# Fitting a nanobody to an arginine-rich surface

An arginine on a protein surface poses a double problem for a binder. Its charged tip needs a polar partner if it is taken out of water, while its long hydrocarbon stem can lie against nonpolar groups. The site studied here, on a cohesin domain-containing protein from a Saprospiraceae bacterium, set several arginines among acidic and small hydrophobic residues.

Target sequence: MRGFLFFLCLSGLLLACQNSAPASEQGAETGVTTANQPPQNPNQELRIVLGDQTVQNGQQVCVEVEVHQFQQIMSMQYTLHWDPAVLRFDEVKGMNLKDLSANNFGTNAADQGRLTFSWFDQALKSISLPDGSKIYQVCFTAVGQSGSQSPLYIDGNPVVIEISNAAGEVIGFAARRARVSIP

Starting nanobody (VHH): DVQLVESGGGLVQPGGSLRLSCAYSGSNLNIVFVDWYRQAPGKERELVAGIMDGGPGYADSTNYADSVKGRFTISRDSAKNTVYLQMNSLKPEDTAVYYCNANDFSGRRSKYYWGQGTQVTVSS

Here is the predicted structure of the unmutated complex.
């Protein structure tokens, strides 16, 4: 199970990890998760819908993480992002997935607009959920001025996107980002 | 409520092309993704291609079954409320009823809608 250790550069060669210098080698480089490799099972794709929200300055808003085609999922990891000048992270709540708790989220860079996520089914049986299931919410206080907006979106930086199924296959992933607006 | 209507099916020779359309209509639409499925006689319905809205300011995401990659292209024209499946280099194995399936995320609730299907027959 490849759930929780992706980041650590456990070898202690941080300089070698930084050699992917980061970014500038990306086009043809293999020093990072290979972006040029298709999923092992391209006929399966986990989908996440993040819905647009409106919130008054100073008030709290929560965005539900709604899943589709959540079939025989063994593990998930990714990174959530927002604009910290507009939204201040408060908490994750509404966890509704087996073995999911606040401990599955890394909040160290929340003041920089990043929330890391990693989860796996500890029983190693996989989980299936009905389409439209809401597995958690991410809650923020609106700190931006009237007229400002922030996205809420998923990417692989720093925790790369990886979703696996019961067959041990890495599957496809797609997500709709939200727009959170302060009127 | 959303209504979906497929069109563009027909009889075509191997190596030919067809373009399927999935037109959707209704009030307060927020179609987040549309998939094309197909079902050949005596077989299970299978995913062919999908397209998903990336959100405000971002490109759509597409995916394809291995059996159709490089031959089929899914696209969306939001101004016409229509998703297209361009099918090139058609093979007898592509013979099936093709269905579109759409997710409408209005009011923060997802609902799924199916069209009635359109027949594609690839035969010499």
């Amino acid at each position: 199970m490849r759930g929780f250790l992706f980041f650590l550069c456990l070898s202690g060669l941080l300089l070698a990890c930084q050699n992917s210098a980061p970014a500038s080698e990306q086009g043809a480089e293999t020093g990072v998760t290979t972006a040029n490799q298709p999923p092992q099972n391209p006929n399966q794709e986990l989908r996440i819908v993040l819905g647009d929200q409106t919130v008054q300055n100073g008030q709290q808003v929560c965005v539900e993480v709604e899943v589709h085609q959540f079939q025989q999922i063994m593990s998930m990891q990714y990174t959530l992002h927002w604009d910290p000048a507009v939204l201040r992270f408060d908490e994750v709540k509404g966890m509704n997935l087996k073995d999911l708790s606040a401990n599955n989220f890394g909040t160290n860079a929340a003041d920089q607009g990043r929330l890391t996520f990693s989860w796996f089914d500890q029983a190693l049986k996989s989980i299936s959920l009905p389409d439209g299931s809401k597995i958690y919410q991410v809650c923020f206080t609106a700190v931006g001025q009237s007229g400002s907006q922030s996205p809420l979106y998923i990417d692989g930086n720093p925790v790369v996107i990886e979703i696996s199924n019961a067959a041990g296959e890495v599957i496809g992933f797609a997500a709709r980002r939200a727009r959170v607006s302060i009127p | 409520d959303v209504q979906l209507v497929e069109s563009g099916g027909g009889l075509v020779q191997p190596g030919g092309s067809l373009r399927l359309s999935c037109a959707y209509s209704g009030s307060n639409l927020n179609i987040v993704f549309v998939d094309w499925y197909r079902q050949a006689p005596g077989k299970e319905r299978e995913l062919v291609a999908g397209i998903m809205d990336g959100g405000p300011g971002y490109a759509d995401s597409t995916n394809y079954a291995d059996s159709v990659k490089g031959r089929f292209t899914i696209s969306r024209d939001s101004a016409k409320n229509t998703v297209y499946l361009q099918m090139n280099s058609l093979k007898p194995e592509d013979t099936a009823v093709y269905y579109c399936n759409a997710n409408d995320f209005s009011g923060r609730r997802s609902k799924y809608y199916w069209g009635q299907g359109t027949q594609v027959t690839v035969s010499s």

All structures and outcomes described here were computed, by predicting each complex and evaluating its interface, and none was measured. Residues are numbered sequentially along each chain, without an antibody numbering scheme. Every edit was made in the binder, and each design was built on and compared with the incumbent, the best design up to that point.

## 1. Position 35

Changing aspartate 35 to tryptophan gave a far lower predicted affinity. In the starting design, this CDR1 residue formed a salt bridge with target Arg47. The variant could not be placed reliably, but trading a small acid for a bulky neutral ring probably left that arginine without its partner.

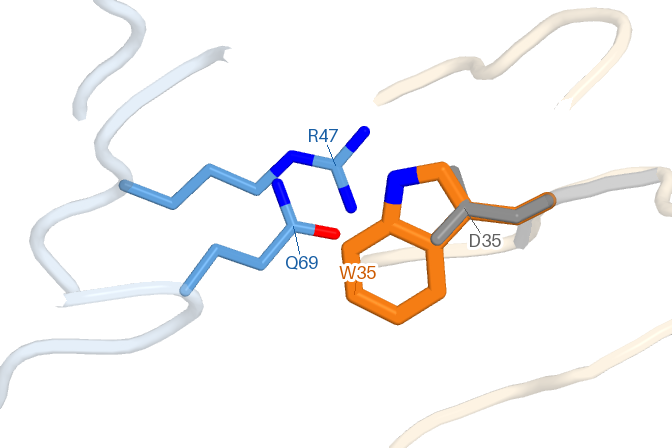
Aspartate 35 to tryptophan, overlaid on the earlier pose, with the old side chain gray, the new one orange and target Arg47 and Gln69 blue. Each close-up shows one of several predicted models, with close polar atoms joined by dashes; the text follows the consensus of the predictions, so the two can differ.

## 2. Positions 56, 58 and 110

Proline 56 to glutamine, tyrosine 58 to glutamine and serine 110 to tyrosine together scored far below the incumbent. In CDR2, Pro56 had rested against target Arg179 and Tyr58 against target Arg177. Ser110 in CDR3 had hydrogen-bonded to target Glu66 and His68. No dependable complex emerged to show which change mattered.

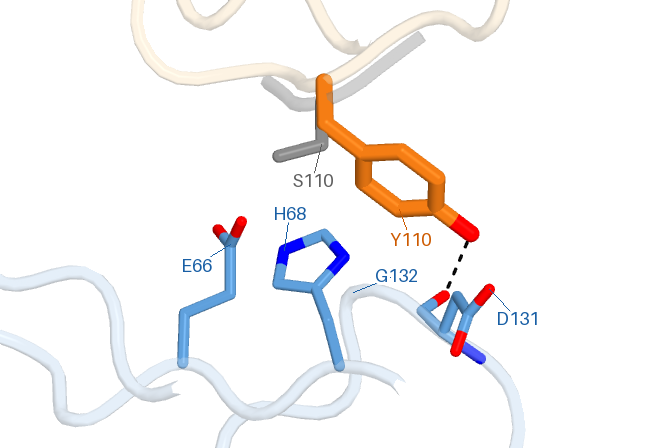
Serine 110 to tyrosine, beside target Glu66, His68 and Asp131.

## 3. Positions 33, 52 and 55

With phenylalanine 33 to glutamine, methionine 52 to leucine and glycine 55 to tryptophan, the design was predicted to bind far more weakly. Phe33 in CDR1 had covered target Arg47 and His68. In CDR2, Met52 had lain against target Arg47 and Ala174 to Arg176, while Gly55 only grazed the surface. Lost packing or added bulk could have been responsible, though the new arrangement was uncertain.

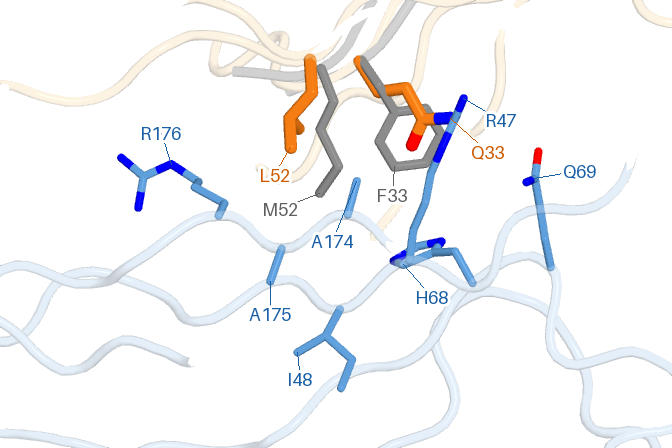
Methionine 52 to leucine and phenylalanine 33 to glutamine, overlaid on the earlier pose near target Arg47, His68 and Arg176.

## 4. Positions 35 and 54

The predicted effect of aspartate 35 to tryptophan with glycine 54 to phenylalanine was strongly negative. Gly54 in CDR2 had made a backbone-to-backbone hydrogen bond with target Arg177, a close approach that is easier without a side chain. No trustworthy pose resulted, and since Trp35 had been damaging alone, this said little about Phe54.

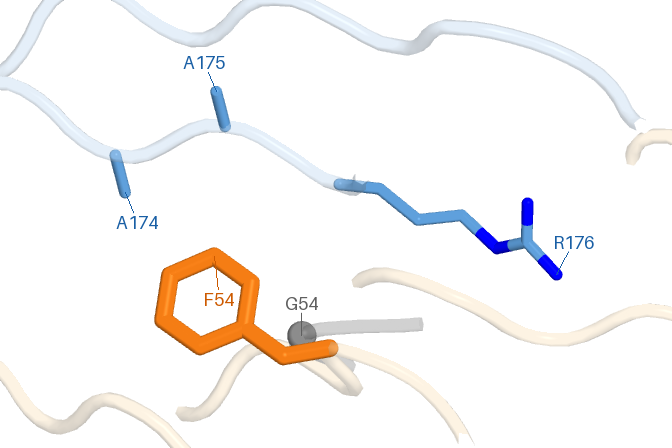
Glycine 54 to phenylalanine, overlaid on the earlier pose near target Ala174, Ala175 and Arg176.

## 5. Positions 53 and 112

Aspartate 53 to glutamate with tyrosine 112 to leucine lowered predicted affinity sharply. Asp53 in CDR2 had formed a salt bridge with target Arg176, while Tyr112 in CDR3 had hydrogen-bonded to target His68 and leaned on Asp131. Glutamate keeps the charge but changes its reach, and leucine has no hydroxyl. Either might have mattered, and the new contacts remained unresolved.

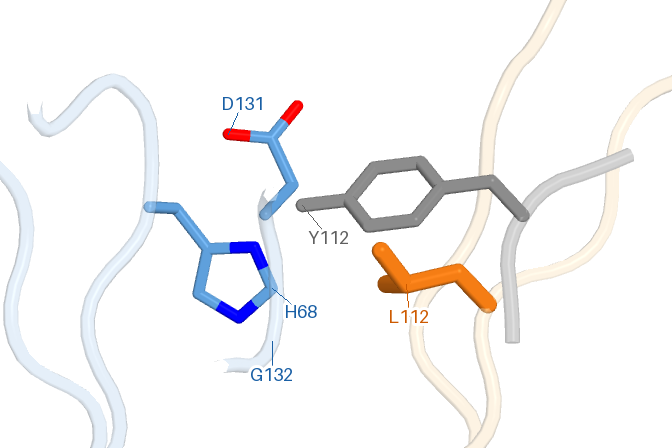
Tyrosine 112 to leucine, beside target His68, Asp131 and Gly132.

## 6. Positions 35 and 108

The design combining aspartate 35 to alanine and arginine 108 to asparagine scored far below the incumbent. Its placement was unreliable. Arg108 in CDR3 had only brushed target Lys134, so losing the salt bridge to target Arg47 seemed the likelier cause. Alanine is small, which suggested that position 35 depended on the acid itself.

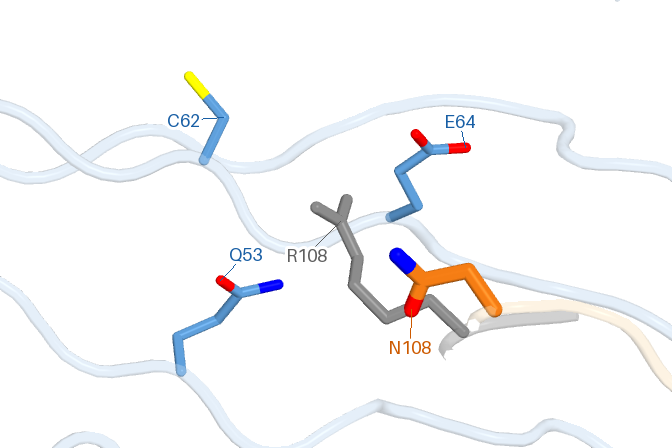
Arginine 108 to asparagine, with target Gln53, Cys62 and Glu64.

## 7. Position 53

Changing aspartate 53 to glycine lowered predicted affinity. The salt bridge to target Arg176 gave way to a faint contact, and the hydrogen bonds from Gly54 to target Arg177 and from Ser110 to target His68 disappeared. Met52 newly met target Val32, and Tyr58 reached target Thr30 and Gly31, but these gains did not compensate. The acid probably helped to hold CDR2 in place.

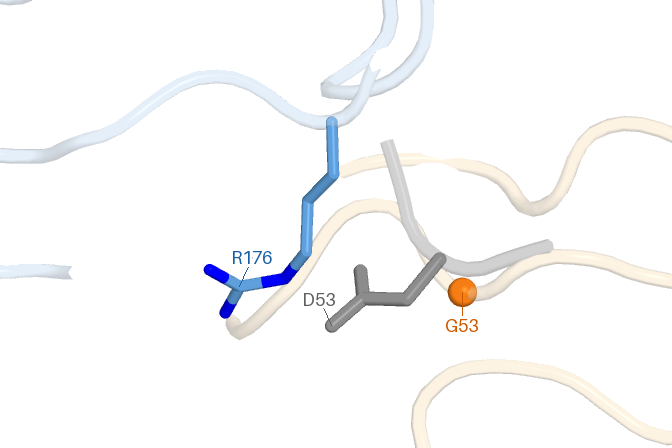
Aspartate 53 to glycine, beside target Arg176.

## 8. Positions 35, 54 and 56

Aspartate 35 to tyrosine, glycine 54 to isoleucine and proline 56 to tryptophan had a large negative predicted effect. The edits removed the acid facing target Arg47 and added bulk where CDR2 had approached target Arg177 and Arg179. No credible binding geometry was found, and the loss of Asp35 alone might have sufficed.

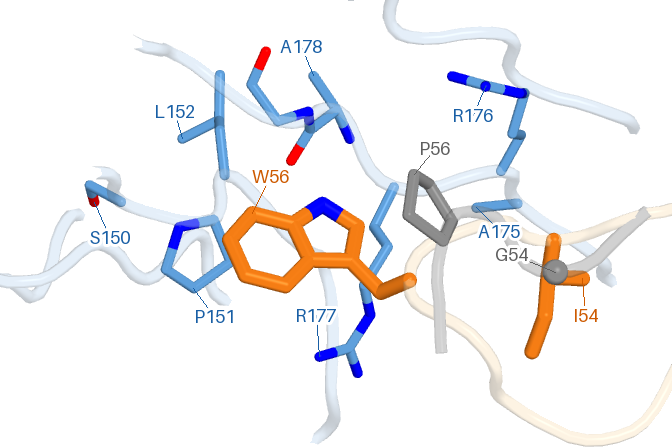
Proline 56 to tryptophan and glycine 54 to isoleucine, overlaid on the earlier pose near target Pro151, Arg177 and Arg179.

## 9. Positions 54 and 58

Predicted affinity was far lower after glycine 54 to tryptophan and tyrosine 58 to aspartate. Both original residues had engaged target Arg177, and the variant had no well-defined pose. Tryptophan may have obstructed the backbone approach, while aspartate, despite its complementary charge, lacks the broad face of a tyrosine ring.

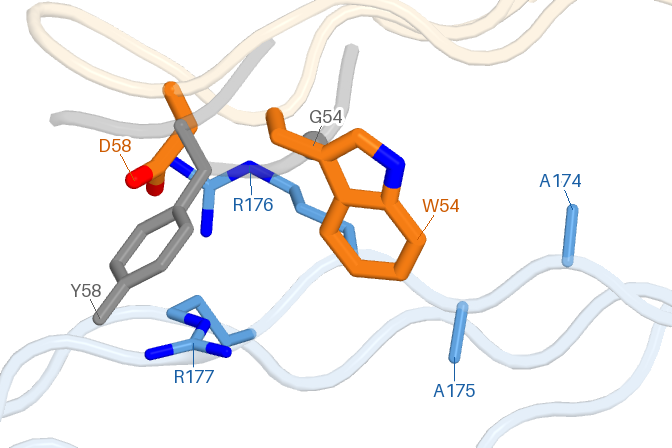
Glycine 54 to tryptophan and tyrosine 58 to aspartate, overlaid on the earlier pose near target Ala174 to Arg177.

## 10. Position 52

With methionine 52 to phenylalanine alone, the nanobody was predicted to bind far more weakly. Met52 had nestled among target Arg47, Ala174, Ala175 and Arg176. The variant could not be positioned with confidence, which suggested that this space suited a flexible, unbranched chain better than a rigid ring.

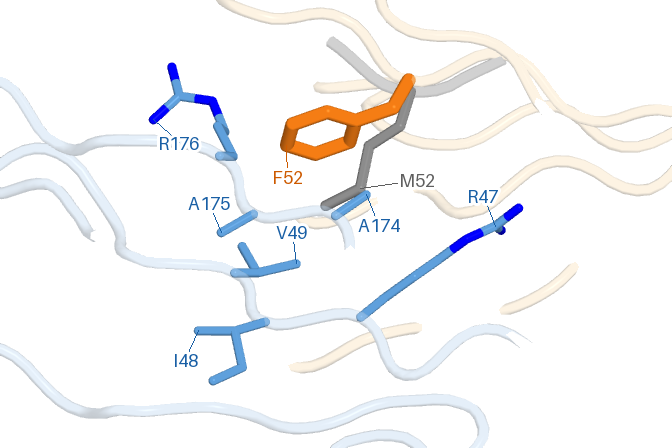
Methionine 52 to phenylalanine, overlaid on the earlier pose near target Arg47, Val49 and Ala174 to Arg176.

## 11. Positions 55 and 58

Glycine 55 to aspartate with tyrosine 58 to histidine scored far below the incumbent. Gly55 had skimmed target Arg176 and Arg177, and Tyr58 had rested on the latter. The loop may have needed glycine's backbone freedom or the larger ring, but the model was too uncertain to tell.

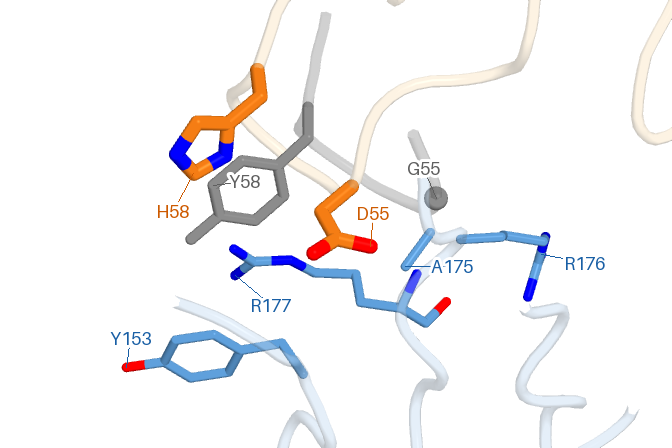
Glycine 55 to aspartate and tyrosine 58 to histidine, overlaid on the earlier pose near target Tyr153, Arg176 and Arg177.

## 12. Positions 35, 53 and 58

Combining aspartate 35 to tyrosine, aspartate 53 to glutamate and tyrosine 58 to glutamate made predicted affinity much lower. The partners of target Arg47, Arg176 and Arg177 all changed at once, and no reliable complex remained. This was consistent with every earlier replacement of Asp35, without isolating it.

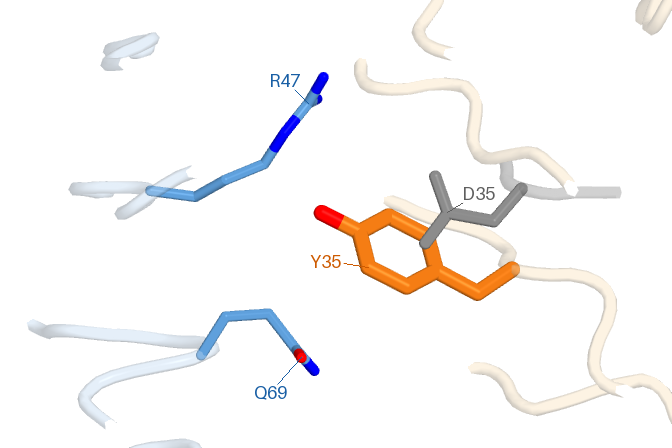
Aspartate 35 to tyrosine, beside target Arg47 and Gln69.

## 13. Position 50

The predicted effect of glycine 50 to isoleucine was negative. At this CDR2 position, a marginal contact with target Arg47 became real packing. However, framework Asn63 lost its hydrogen bond to that arginine and exchanged packing against target Glu45 for a hydrogen bond. Binder Asp66 also lost its backbone hydrogen bond to target Asn43. The added bulk apparently disturbed more than it contributed, and the starting design remained the incumbent.

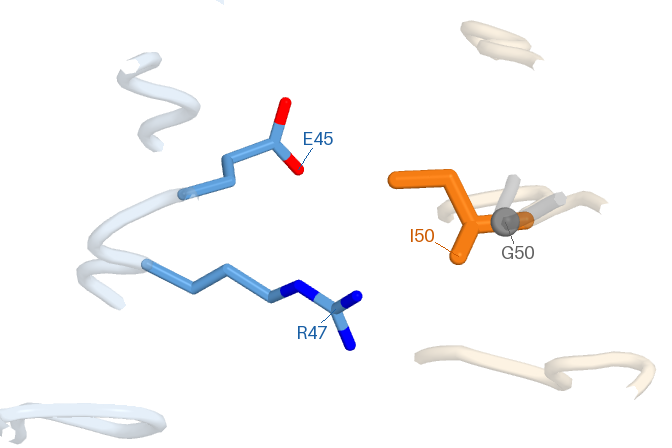
Glycine 50 to isoleucine, beside target Glu45 and Arg47.

## 14. Position 105

Changing phenylalanine 105 to arginine gave a far higher predicted affinity. The CDR3 ring had lain against target Val49, Gly51 and Glu66. Arginine kept the packing with Val49 and Glu66 and added a salt bridge to the latter. That charge pairing probably outweighed the loss of Ser110's hydrogen bonds and of binder Val32's contact with target Arg176. The edit was carried forward.

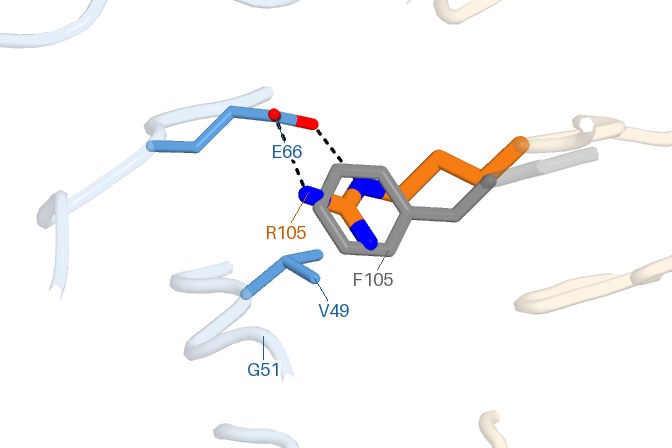
Phenylalanine 105 to arginine, beside target Val49, Gly51 and Glu66.

## 15. Positions 30, 56 and 103

With asparagine 30 to aspartate, proline 56 to leucine and asparagine 103 to leucine, the design was predicted to bind more tightly than the incumbent. Position 30 in CDR1, previously without a steady partner, formed a salt bridge with target Arg176. Where Pro56 had met target Asp52 and Arg179, leucine spread across target Pro151, Arg177, Ala178 and Arg179. Leu103 in CDR3 settled against target His68, which asparagine had hardly reached.

The pose also shifted: binder Val32 met target Val49 and Arg176, and Gly54 gained further hydrogen bonding to target Arg177. No single edit could be credited, and all three were kept.

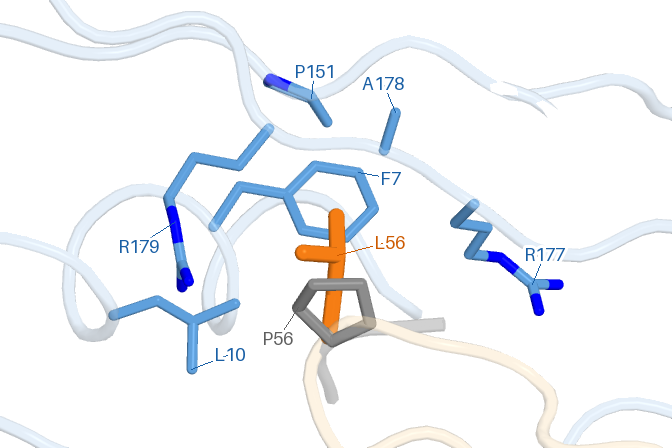
Proline 56 to leucine, with the old binder overlaid on the new pose near target Pro151 and Arg177 to Arg179.

## 16. Position 110

Serine 110 to glycine left predicted affinity about the same. In the incumbent, Ser110 again hydrogen-bonded to target Glu66. Glycine made no lasting contact, while Asp53 gained packing against target Arg176. The hydroxyl seemed dispensable, perhaps because Arg105 already paired with that glutamate. The edit was not kept.

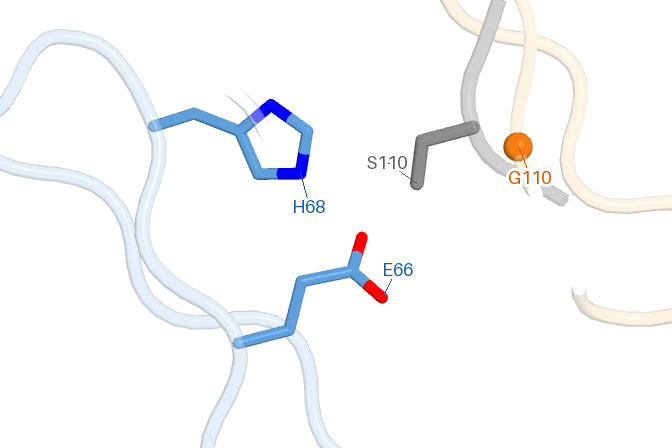
Serine 110 to glycine, beside target Glu66 and His68.

## 17. Positions 108 and 111

Arginine 108 to glycine with lysine 111 to glutamate scored above the incumbent. These CDR3 residues' own contacts explained little: position 108 lost a hydrogen bond to the backbone of target Asp52, and position 111 went from no steady contact to grazing target Val32 and Thr33.

The binder shifted, however. Framework Tyr37 hydrogen-bonded to target Gln44, framework Leu47 pressed against the same residue, and Asp53 gained packing against target Arg176, although Asn63 lost its hydrogen bond to target Arg47. Less positive charge near a basic site, or a freer loop, may have helped. Both edits were carried forward.

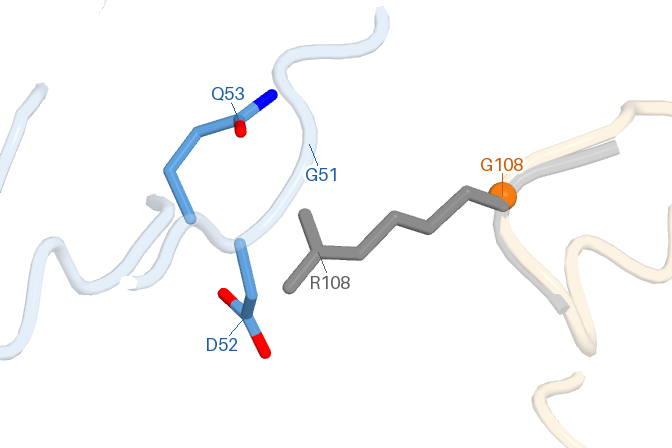
Arginine 108 to glycine, beside target Gly51, Asp52 and Gln53.

## 18. Positions 33 and 109

The predicted effect of phenylalanine 33 to threonine with arginine 109 to threonine was roughly neutral. Thr33 still lay against target Arg47 but no longer reached His68, and position 109 in CDR3 lost a glancing contact with target Thr30. Binder Asp66 gained a backbone hydrogen bond to target Asn43, while binder Val32 parted from target Val49, and Tyr37 from target Pro38 and Pro39. The contacts did not explain why these losses cost so little. The incumbent stayed.

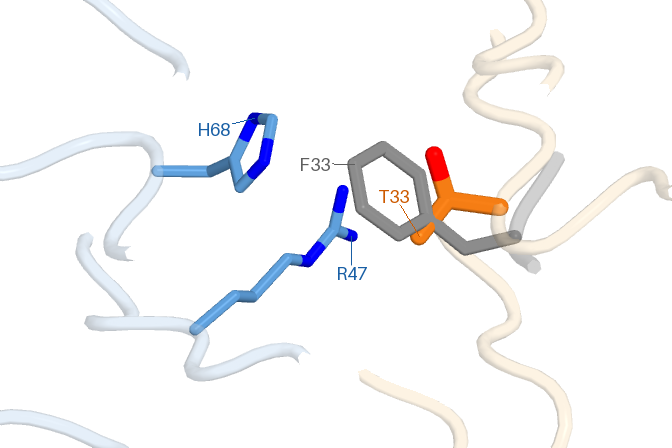
Phenylalanine 33 to threonine, beside target Arg47 and His68.

## What the target asked of a binder

Design 17 was the best overall, with a confidently modelled interface and a predicted affinity far higher than at the start. It carried Asp30, Leu56, Leu103, Arg105, Gly108 and Glu111.

Final sequence: DVQLVESGGGLVQPGGSLRLSCAYSGSNLDIVFVDWYRQAPGKERELVAGIMDGGLGYADSTNYADSVKGRFTISRDSAKNTVYLQMNSLKPEDTAVYYCNALDRSGGRSEYYWGQGTQVTVSS

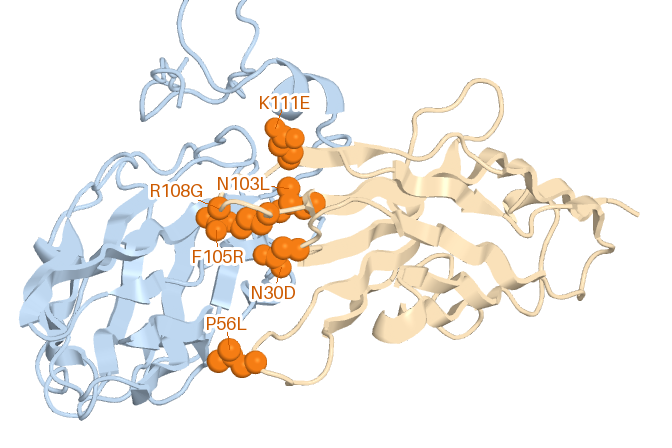
The final complex, with the target pale blue, the binder pale orange and side chains that differ from the start as orange spheres.

The predictions favored precisely placed charges: Asp35 against target Arg47, Asp53 against target Arg176, and Arg105 against target Glu66. Single edits supported each of these, as well as flexible Met52 and small Gly50 beside target Arg47. Evidence from combined edits was less direct. It favored another acid at position 30, leucines at 56 and 103, and a less positive CDR3 at 108 and 111. It was also consistent with keeping Gly54 and Tyr58 against target Arg177, and Tyr112 against target His68 and Asp131. Positions 33 and 110 tolerated smaller residues in the later designs.

The predictions argued against removing the acids at 35 or 53, adding bulk at 50, or putting a rigid ring at 52. Designs that replaced Gly54, Gly55 or Tyr58 also fared badly, though always alongside other edits, and even when they introduced an acid. Simply placing negative charge near these arginines was not enough.